# Substitutions in a minibinder against a SAM-dependent methyltransferase

The target is a SAM-dependent methyltransferase from Actinomycetes.

Target sequence: MSGMSGQYFERMYDADPDPWGFETRWYERRKYALTLSMLPDEHYRSAFEPGCSIGVLTELLASRCDHVLSTDIAEAPLRRARERGIANATFRRESLHDGWPDGRFDLVVLSEMCYYFDPFDLDRLASSAVSASEPGGAVCIAHWRHDVPEYPSTADQVHTAFGSASRMTIVAQYRDDDVLIDVFRVDS

Starting binder sequence: GLENIKFRMRKVFRTLAKAAGLTDEDGDKMFKKFLKVLHSPKEAKEFFKKEVEKLKKNNPDRNDYFDRHLDILKFVMFGLIDEYFEKLQ

Backbone model:
């Protein structure tokens, strides 16, 4: 799978510890609130969150999960994530390009990371999310909709690809001009 | 090559202009001025940063989402500037 490199992200975090304003920006706070409200189950046993950055969403997910495995391709944001002291989160430097973690999760959250994958790889990304999920598990994806040159894919392409995946069914959708959020139930 | 990076930089200026309700021609004019400072990574980044701030201040429909969009474009351009100067070395 092709996509944007970890070196690109490392350089961004070198210049600014929170360059996206994950903790302060209204868009981010609003997106997290919507995401959490749309998850269909009150509690999850084991969640997987690739692309966790500095762990703001991780902390929110952790309150509804027994365990969260969160990964990122860049070490700089992960150091900040670990400093948050989230007792039931594990932070690892890993790339989905190198494979998915062992085991199965009853929640998979892909927030603001899938458009870094080449369009030709989106179907495989979606089927990998299904394969990483327990039967009856939830998959949630959330992406910014506005045009970003240099991103290989768009939010619309991502959500179309996931919406077409076999072995999961959409159970909640939120759409506005700025963000797409879809939640799926993986077939039992 | 360097010309491919410059082509991608122009695309960012056109996207920036479009987000602010301006034309491709407006984006191209900004790009032309930017080329005059594309001899220093610091000056190039400062030029783009100033253009983003000017468009934010001048947009009557400015909101947090508009600001976020322009800040994303700023970080994309900063990456292109770094790539450009890495290729020069």
């Amino acid at each position: 799978m092709s996509g944007m490199s970890g070196q690109y992200f490392e350089r961004m975090y070198d210049a600014d510890p929170d360059p996206w304003g994950f903790e302060t920006r209204w868009y981010e706070r609003r997106k997290y609130a919507l995401t959490l409200s749309m998850l269909p189950d009150e509690h999850y046993r084991s969640a997987f969150e690739p692309g966790c950055s500095i762990g703001v969403l991780t902390e929110l997910l952790a309150s509804r999960c027994d365990h969260v495995l969160s990964t990122d391709i860049a070490e700089a944001p992960l150091r900040r994530a670990r400093e948050r002291g989230i007792a039931n989160a594990t932070f690892r430097r890993e790339s989905l390009h190198d494979g998915w973690p062992d085991g199965r999760f009853d929640l998979v959250v892909l927030s603001e990371m899938c458009y870094y994958f080449d369009p030709f790889d989106l179907d495989r990304l979606a089927s990998s999310a299904v394969s990483a999920s327990e039967p009856g598990g939830a998959v949630c994806i959330a992406h910014w909709r506005h045009d970003v040159p240099e991103y290989p894919s768009t939010a619309d392409q991502v959500h179309t690809a996931f919406g077409s995946a076999s072995r999961m069914t959409i159970v909640a959708q939120y759409r506005d001009d700025d963000v797409l959020i879809d939640v799926f139930r993986v077939d039992s | 090559g360097l010309e491919n990076i410059k082509f991608r930089m122009r695309k960012v200026f056109r996207t920036l202009a479009k987000a602010a309700g301006l034309t491709d021609e407006d984006g191209d004019k900004m790009f032309k001025k930017f080329l005059k400072v594309l001899h220093s990574p610091k000056e190039a980044k400062e030029f783009f940063k100033k253009e983003v701030e000017k468009l934010k201040k001048n947009n009557p429909d400015r909101n947090d989402y508009f600001d976020r969009h322009l800040d994303i474009l700023k970080f994309v351009m900063f990456g292109l500037i770094d790539e450009y100067f890495e290729k020069l070395q």

Every structure and binding outcome here is computed rather than measured.

## Round 1: V12E and R68M

What happens when the binder takes V12E in helix 1 and R68M in helix 4?

Result: The variant ranks far lower than the starting design. Originally, Val12 rests on target Pro149, while Arg68 lies against target Arg25, Tyr27 and Trp144 and forms salt bridges with Glu28 and Glu112. The variant cannot be placed reliably, so its contacts are unknown, but glutamate may suit the nonpolar proline poorly.

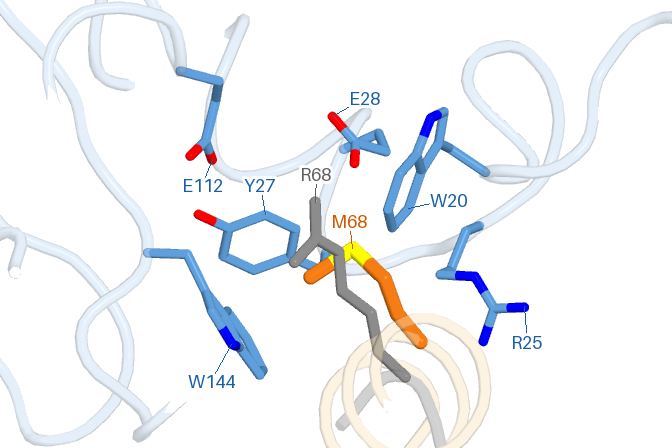
R68M overlaid on the earlier pose near target Tyr27, Glu28, Glu112 and Trp144, with the old side chain gray, the new orange and target residues blue. The close-ups each come from a single predicted structure, whose polar contacts are dashed; the text goes by what most predictions agree on, which may be fewer bonds.

## Round 2: R68E and L80V

How do R68E and L80V fare in helix 4?

Result: They are predicted to impair binding severely, and no dependable complex emerges. Glutamate at binder position 68 would face target Glu28 and Glu112, probably turning attraction into repulsion. Valine also shortens the side chain that reached target Glu150.

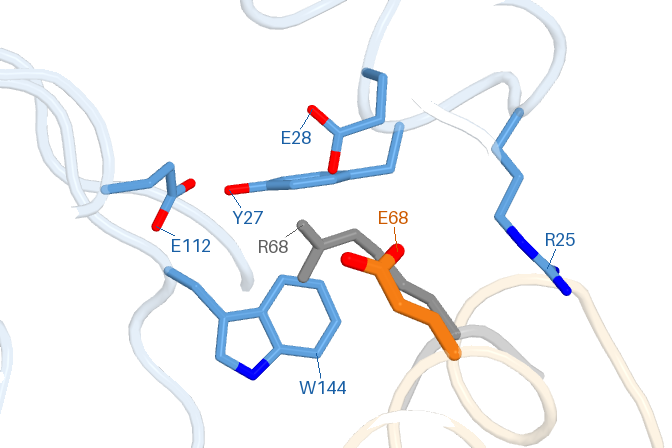
R68E beside target Tyr27, Glu28, Glu112 and Trp144.

## Round 3: L80K and E86Q

What do L80K and E86Q do near the end of helix 4?

Result: The design ranks lower. Binder Lys80 keeps leucine's contact with target Glu150 and adds a salt bridge, but neutral Gln86 loses the bridge to target Arg11. That loss may outweigh the gain.

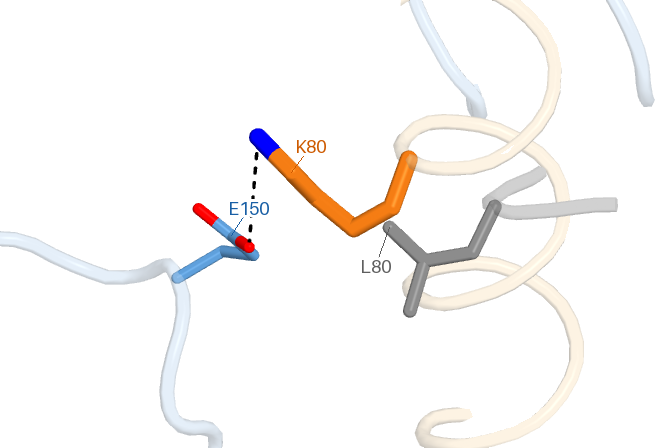
L80K beside target Glu150.

## Round 4: D64M and Y65V

How does helix 4 respond to D64M and Y65V?

Result: Predicted binding weakens. Binder Asp64 hydrogen-bonds to the backbone of target Tyr27, whereas Met64 leans on target Arg25 and Trp26. Binder Val65 retains target Trp144 and Asp178 and gains His146, but loses tyrosine's contact with Tyr27 and its hydrogen bonds to Trp26 and Arg30. The new packing apparently fails to compensate.

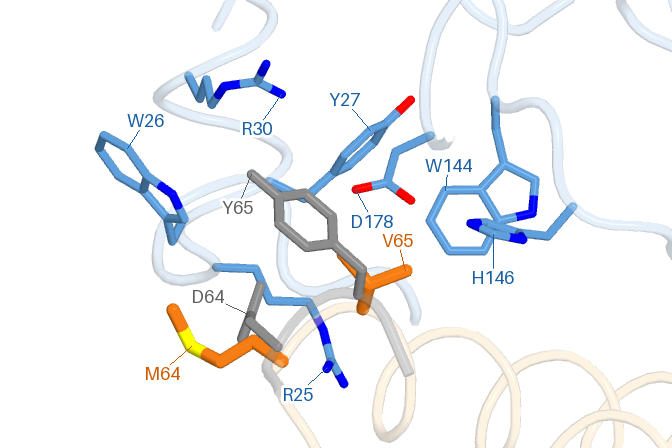
D64M and Y65V among target Arg25, Trp26, Tyr27, Arg30 and Trp144.

## Round 5: R68L and I72V

What follows from R68L and I72V in helix 4?

Result: The ranking is about unchanged. Binder Leu68 loses the salt bridges but still lies against target Arg25, Tyr27 and Trp144. Binder Val72 keeps target Trp20 and Val148 while losing Trp144, and binder Tyr65 loses its hydrogen bond to target Arg30. Packing at position 68 may matter more than positive charge, especially with target Lys31 close enough to repel arginine.

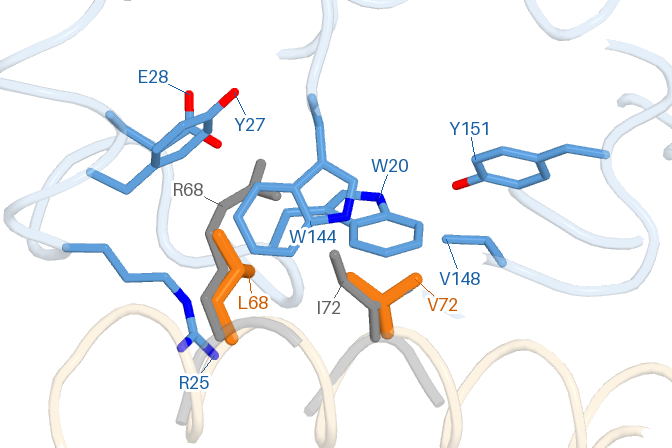
R68L and I72V among target Trp20, Arg25, Tyr27, Trp144 and Val148.

## Round 6: T15M and F75L

Where does pairing T15M in helix 1 with F75L in helix 4 lead?

Result: It ranks far lower, with no trustworthy binding arrangement. Beforehand, binder Thr15 touches target Asp147 and Pro149, and binder Phe75 covers target Met12 and Pro19. Methionine might crowd the first site, or leucine might fit the second poorly.

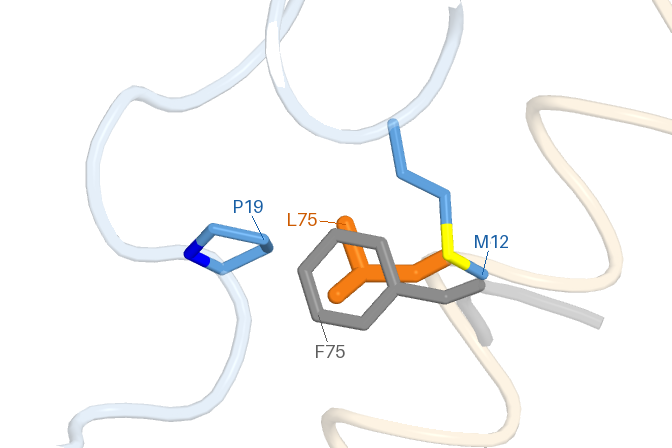
F75L beside target Met12 and Pro19.

## Round 7: R8D and L80F

What is the effect of R8D in helix 1 with L80F in helix 4?

Result: Predicted binding falls sharply, and the binder's position becomes uncertain. Both original residues meet target Glu150, Arg8 through a salt bridge and Leu80 through packing. Aspartate would probably repel that glutamate, though the bulkier phenylalanine may also contribute.

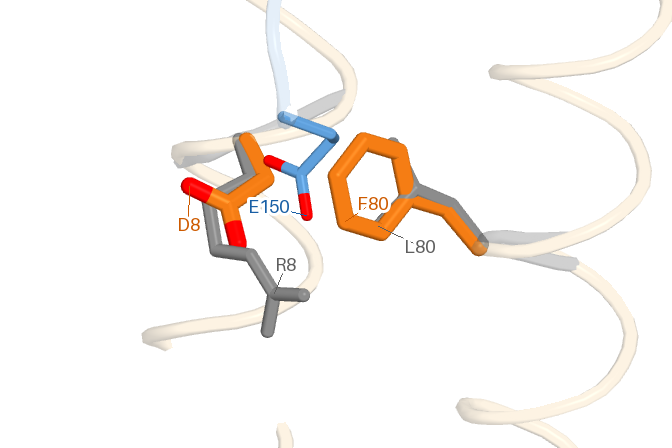
R8D and L80F overlaid on the earlier pose near target Glu150.

## Round 8: R68E and L73A

How does R68E behave alongside L73A in helix 4?

Result: This variant ranks far lower and cannot be positioned with confidence. Alanine would trim the binder side chain resting on target Pro149. Both R68E variants fare badly, consistent with repulsion from target Glu28 and Glu112, although neither isolates it.

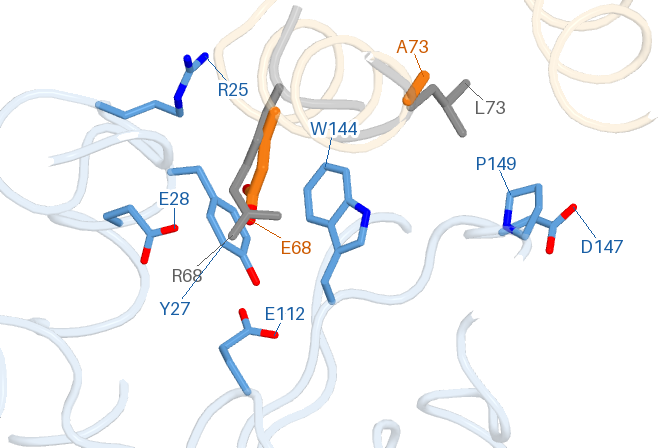
R68E and L73A overlaid on the earlier pose near target Glu28, Glu112 and Pro149.

## Round 9: D71I and I72L

What comes of D71I and I72L, neighbors in helix 4?

Result: They are predicted to impair binding greatly, leaving no reliable model of the complex. Isoleucine cannot reproduce binder Asp71's salt bridge to target Arg25. Leucine, branching differently, may also fit poorly where binder Ile72 meets target Trp20, Trp144 and Val148.

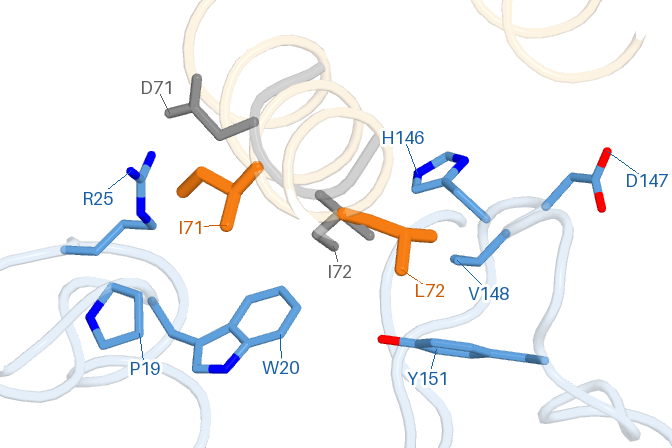
D71I and I72L overlaid on the earlier pose near target Trp20, Arg25 and Val148.

## Round 10: R68K and E86W

How does the binder rank with R68K and E86W in helix 4?

Result: Far lower, and its placement is unresolved. Tryptophan cannot form Glu86's salt bridge with target Arg11. Lysine keeps the positive charge at 68 but lacks arginine's flat end group, which may suit target Tyr27 and Trp144.

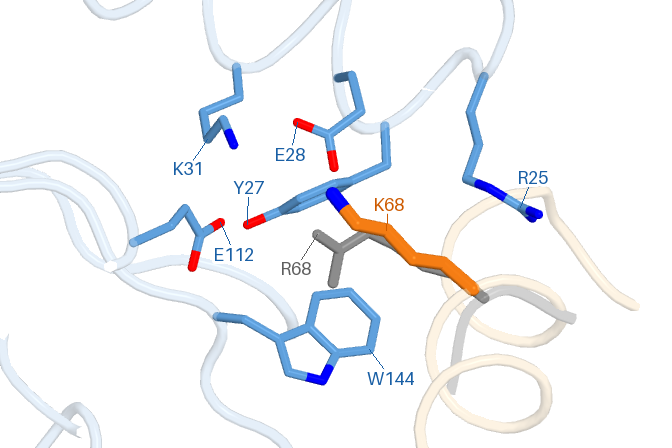
R68K overlaid on the earlier pose near target Tyr27, Glu28, Glu112 and Trp144.

## Round 11: D64A and D82E

What do D64A and D82E change in helix 4?

Result: Predicted binding drops steeply. Binder Asp64 hydrogen-bonds to the backbone of target Tyr27, and binder Asp82 only grazes target Arg11. Neither replacement holds a lasting contact. The lost hydrogen bond is a plausible cause, as in round 4. The starting design remains the best design so far.

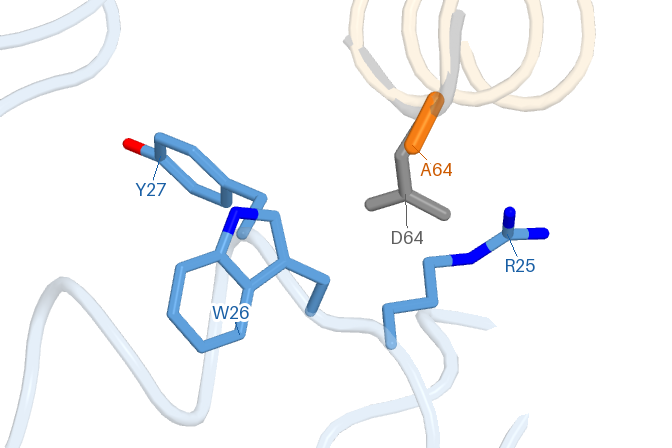
D64A beside target Arg25, Trp26 and Tyr27.

## Round 12: F48M and E86D

What happens with F48M in helix 3 and E86D in helix 4?

Result: The variant ranks higher and becomes the best design so far, so both substitutions carry forward. Binder position 48 has no consistent target contact before or after, and the shorter Asp86 preserves the salt bridge to target Arg11. These contacts do not explain the gain.

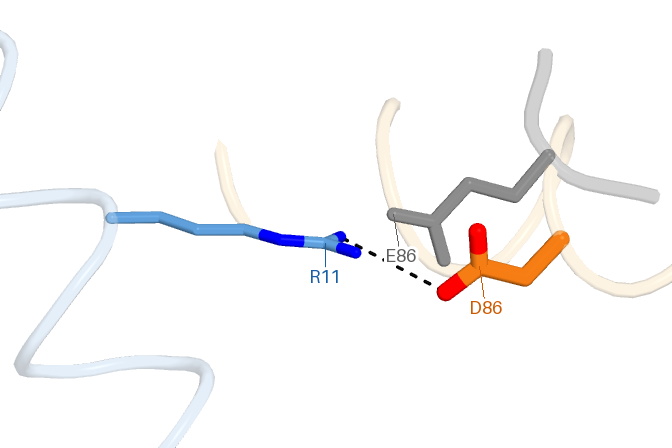
E86D beside target Arg11.

## Round 13: H69Q and D86E

How do H69Q and the reversal D86E fare in helix 4?

Result: Predicted binding holds roughly level, and neither is kept. Binder Gln69 trades histidine's packing against target Trp144 and His146 for a hydrogen bond to Trp144, retaining the bond to Asp147's backbone. Binder Thr15 loses touch with target Asp147. Either acid at 86 pairs with target Arg11.

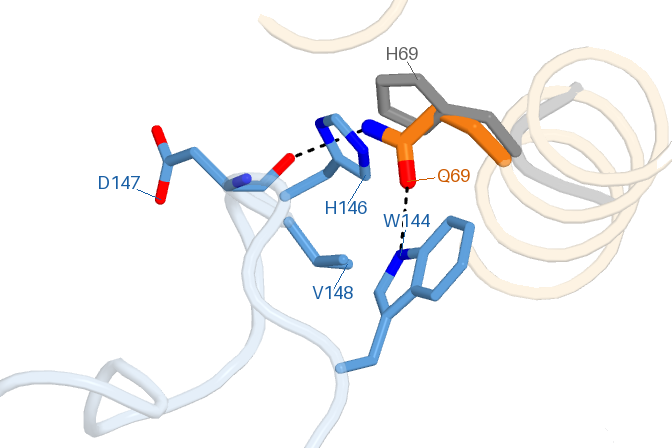
H69Q among target Trp144, His146, Asp147 and Val148.

## Round 14: L16M and F75Y

What do L16M in helix 1 and F75Y in helix 4 bring?

Result: The variant ranks about even with the best design so far and is not retained. Neither residue at binder position 16 steadily engages the target. Tyr75 keeps the ring's contacts with target Met12 and Pro19 and adds packing and a hydrogen bond with Asp16, perhaps offset by the cost of displacing water.

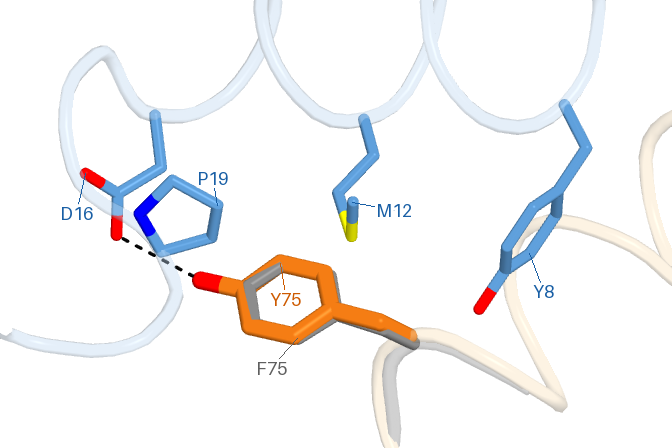
F75Y among target Tyr8, Met12, Asp16 and Pro19.

## Round 15: F66S and F75N

How does helix 4 respond to F66S and F75N?

Result: The pair is predicted to improve binding, and both are kept. Binder position 66 makes no stable target contact either way. Asn75 still touches target Met12 and replaces packing against Pro19 with a hydrogen bond to its backbone.

Elsewhere, binder Leu73 gains target Val148 and binder Phe78 gains target Met12, while binder Tyr65 loses its hydrogen bond to target Trp26. Removing bulky rings may let the helix settle differently, but neither substitution can be credited alone.

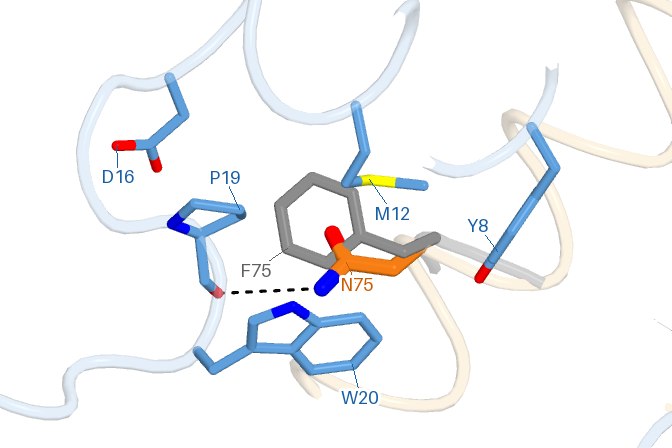
F75N among target Met12, Asp16, Pro19 and Trp20.

## The design with F48M, F66S, F75N and E86D

The round 15 design is the best overall, ranking far higher than the start.

Final sequence: GLENIKFRMRKVFRTLAKAAGLTDEDGDKMFKKFLKVLHSPKEAKEFMKKEVEKLKKNNPDRNDYSDRHLDILKNVMFGLIDEYFDKLQ

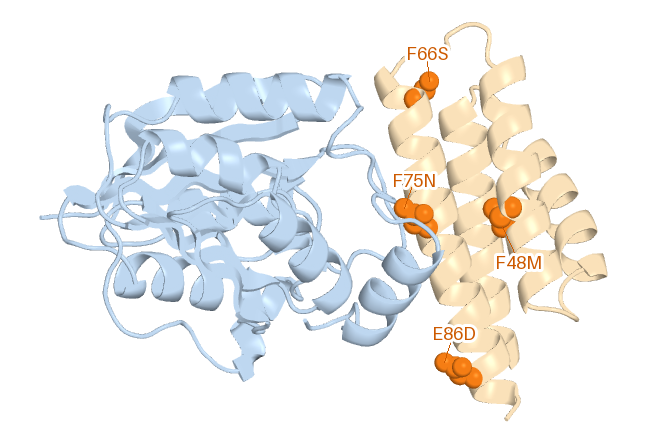
The final complex, with the target pale blue, the binder pale orange and the F48M, F66S, F75N and E86D side chains as orange spheres.

## What this target wants from a binder

The predictions favor an interface carried by binder helix 4, although paired substitutions make individual preferences tentative. At its center, Tyr65, Arg68, His69 and Ile72 gather around target Trp144, suggesting a need for substantial packing surfaces. Leu68 with Val72 is tolerated, as is Gln69 with Glu86. Nonpolar binder residues at 73, 76, 78 and 80 extend the contact to target Val148, Glu150 and Met12, while helix 1 lays Lys11, Val12 and Thr15 against target Pro149.

Around this core, the predictions favor matched polar groups: binder Arg8 for target Glu150, binder Asp71 for target Arg25, and an acid at 86 for target Arg11. Binder Asp64 and Asn75 hydrogen-bond to the target backbone at Tyr27 and Pro19, respectively. An aromatic ring also serves at 75. Binder Met48 and Ser66 accompany the gains without steady target contact.

The predictions argue against acids at binder positions 8, 12 and 68, and against removing the acids at 64, 71 and 86. Even conservative substitutions such as R68K, I72L and F75L deserve caution, since each appears in a pair that ranks far lower.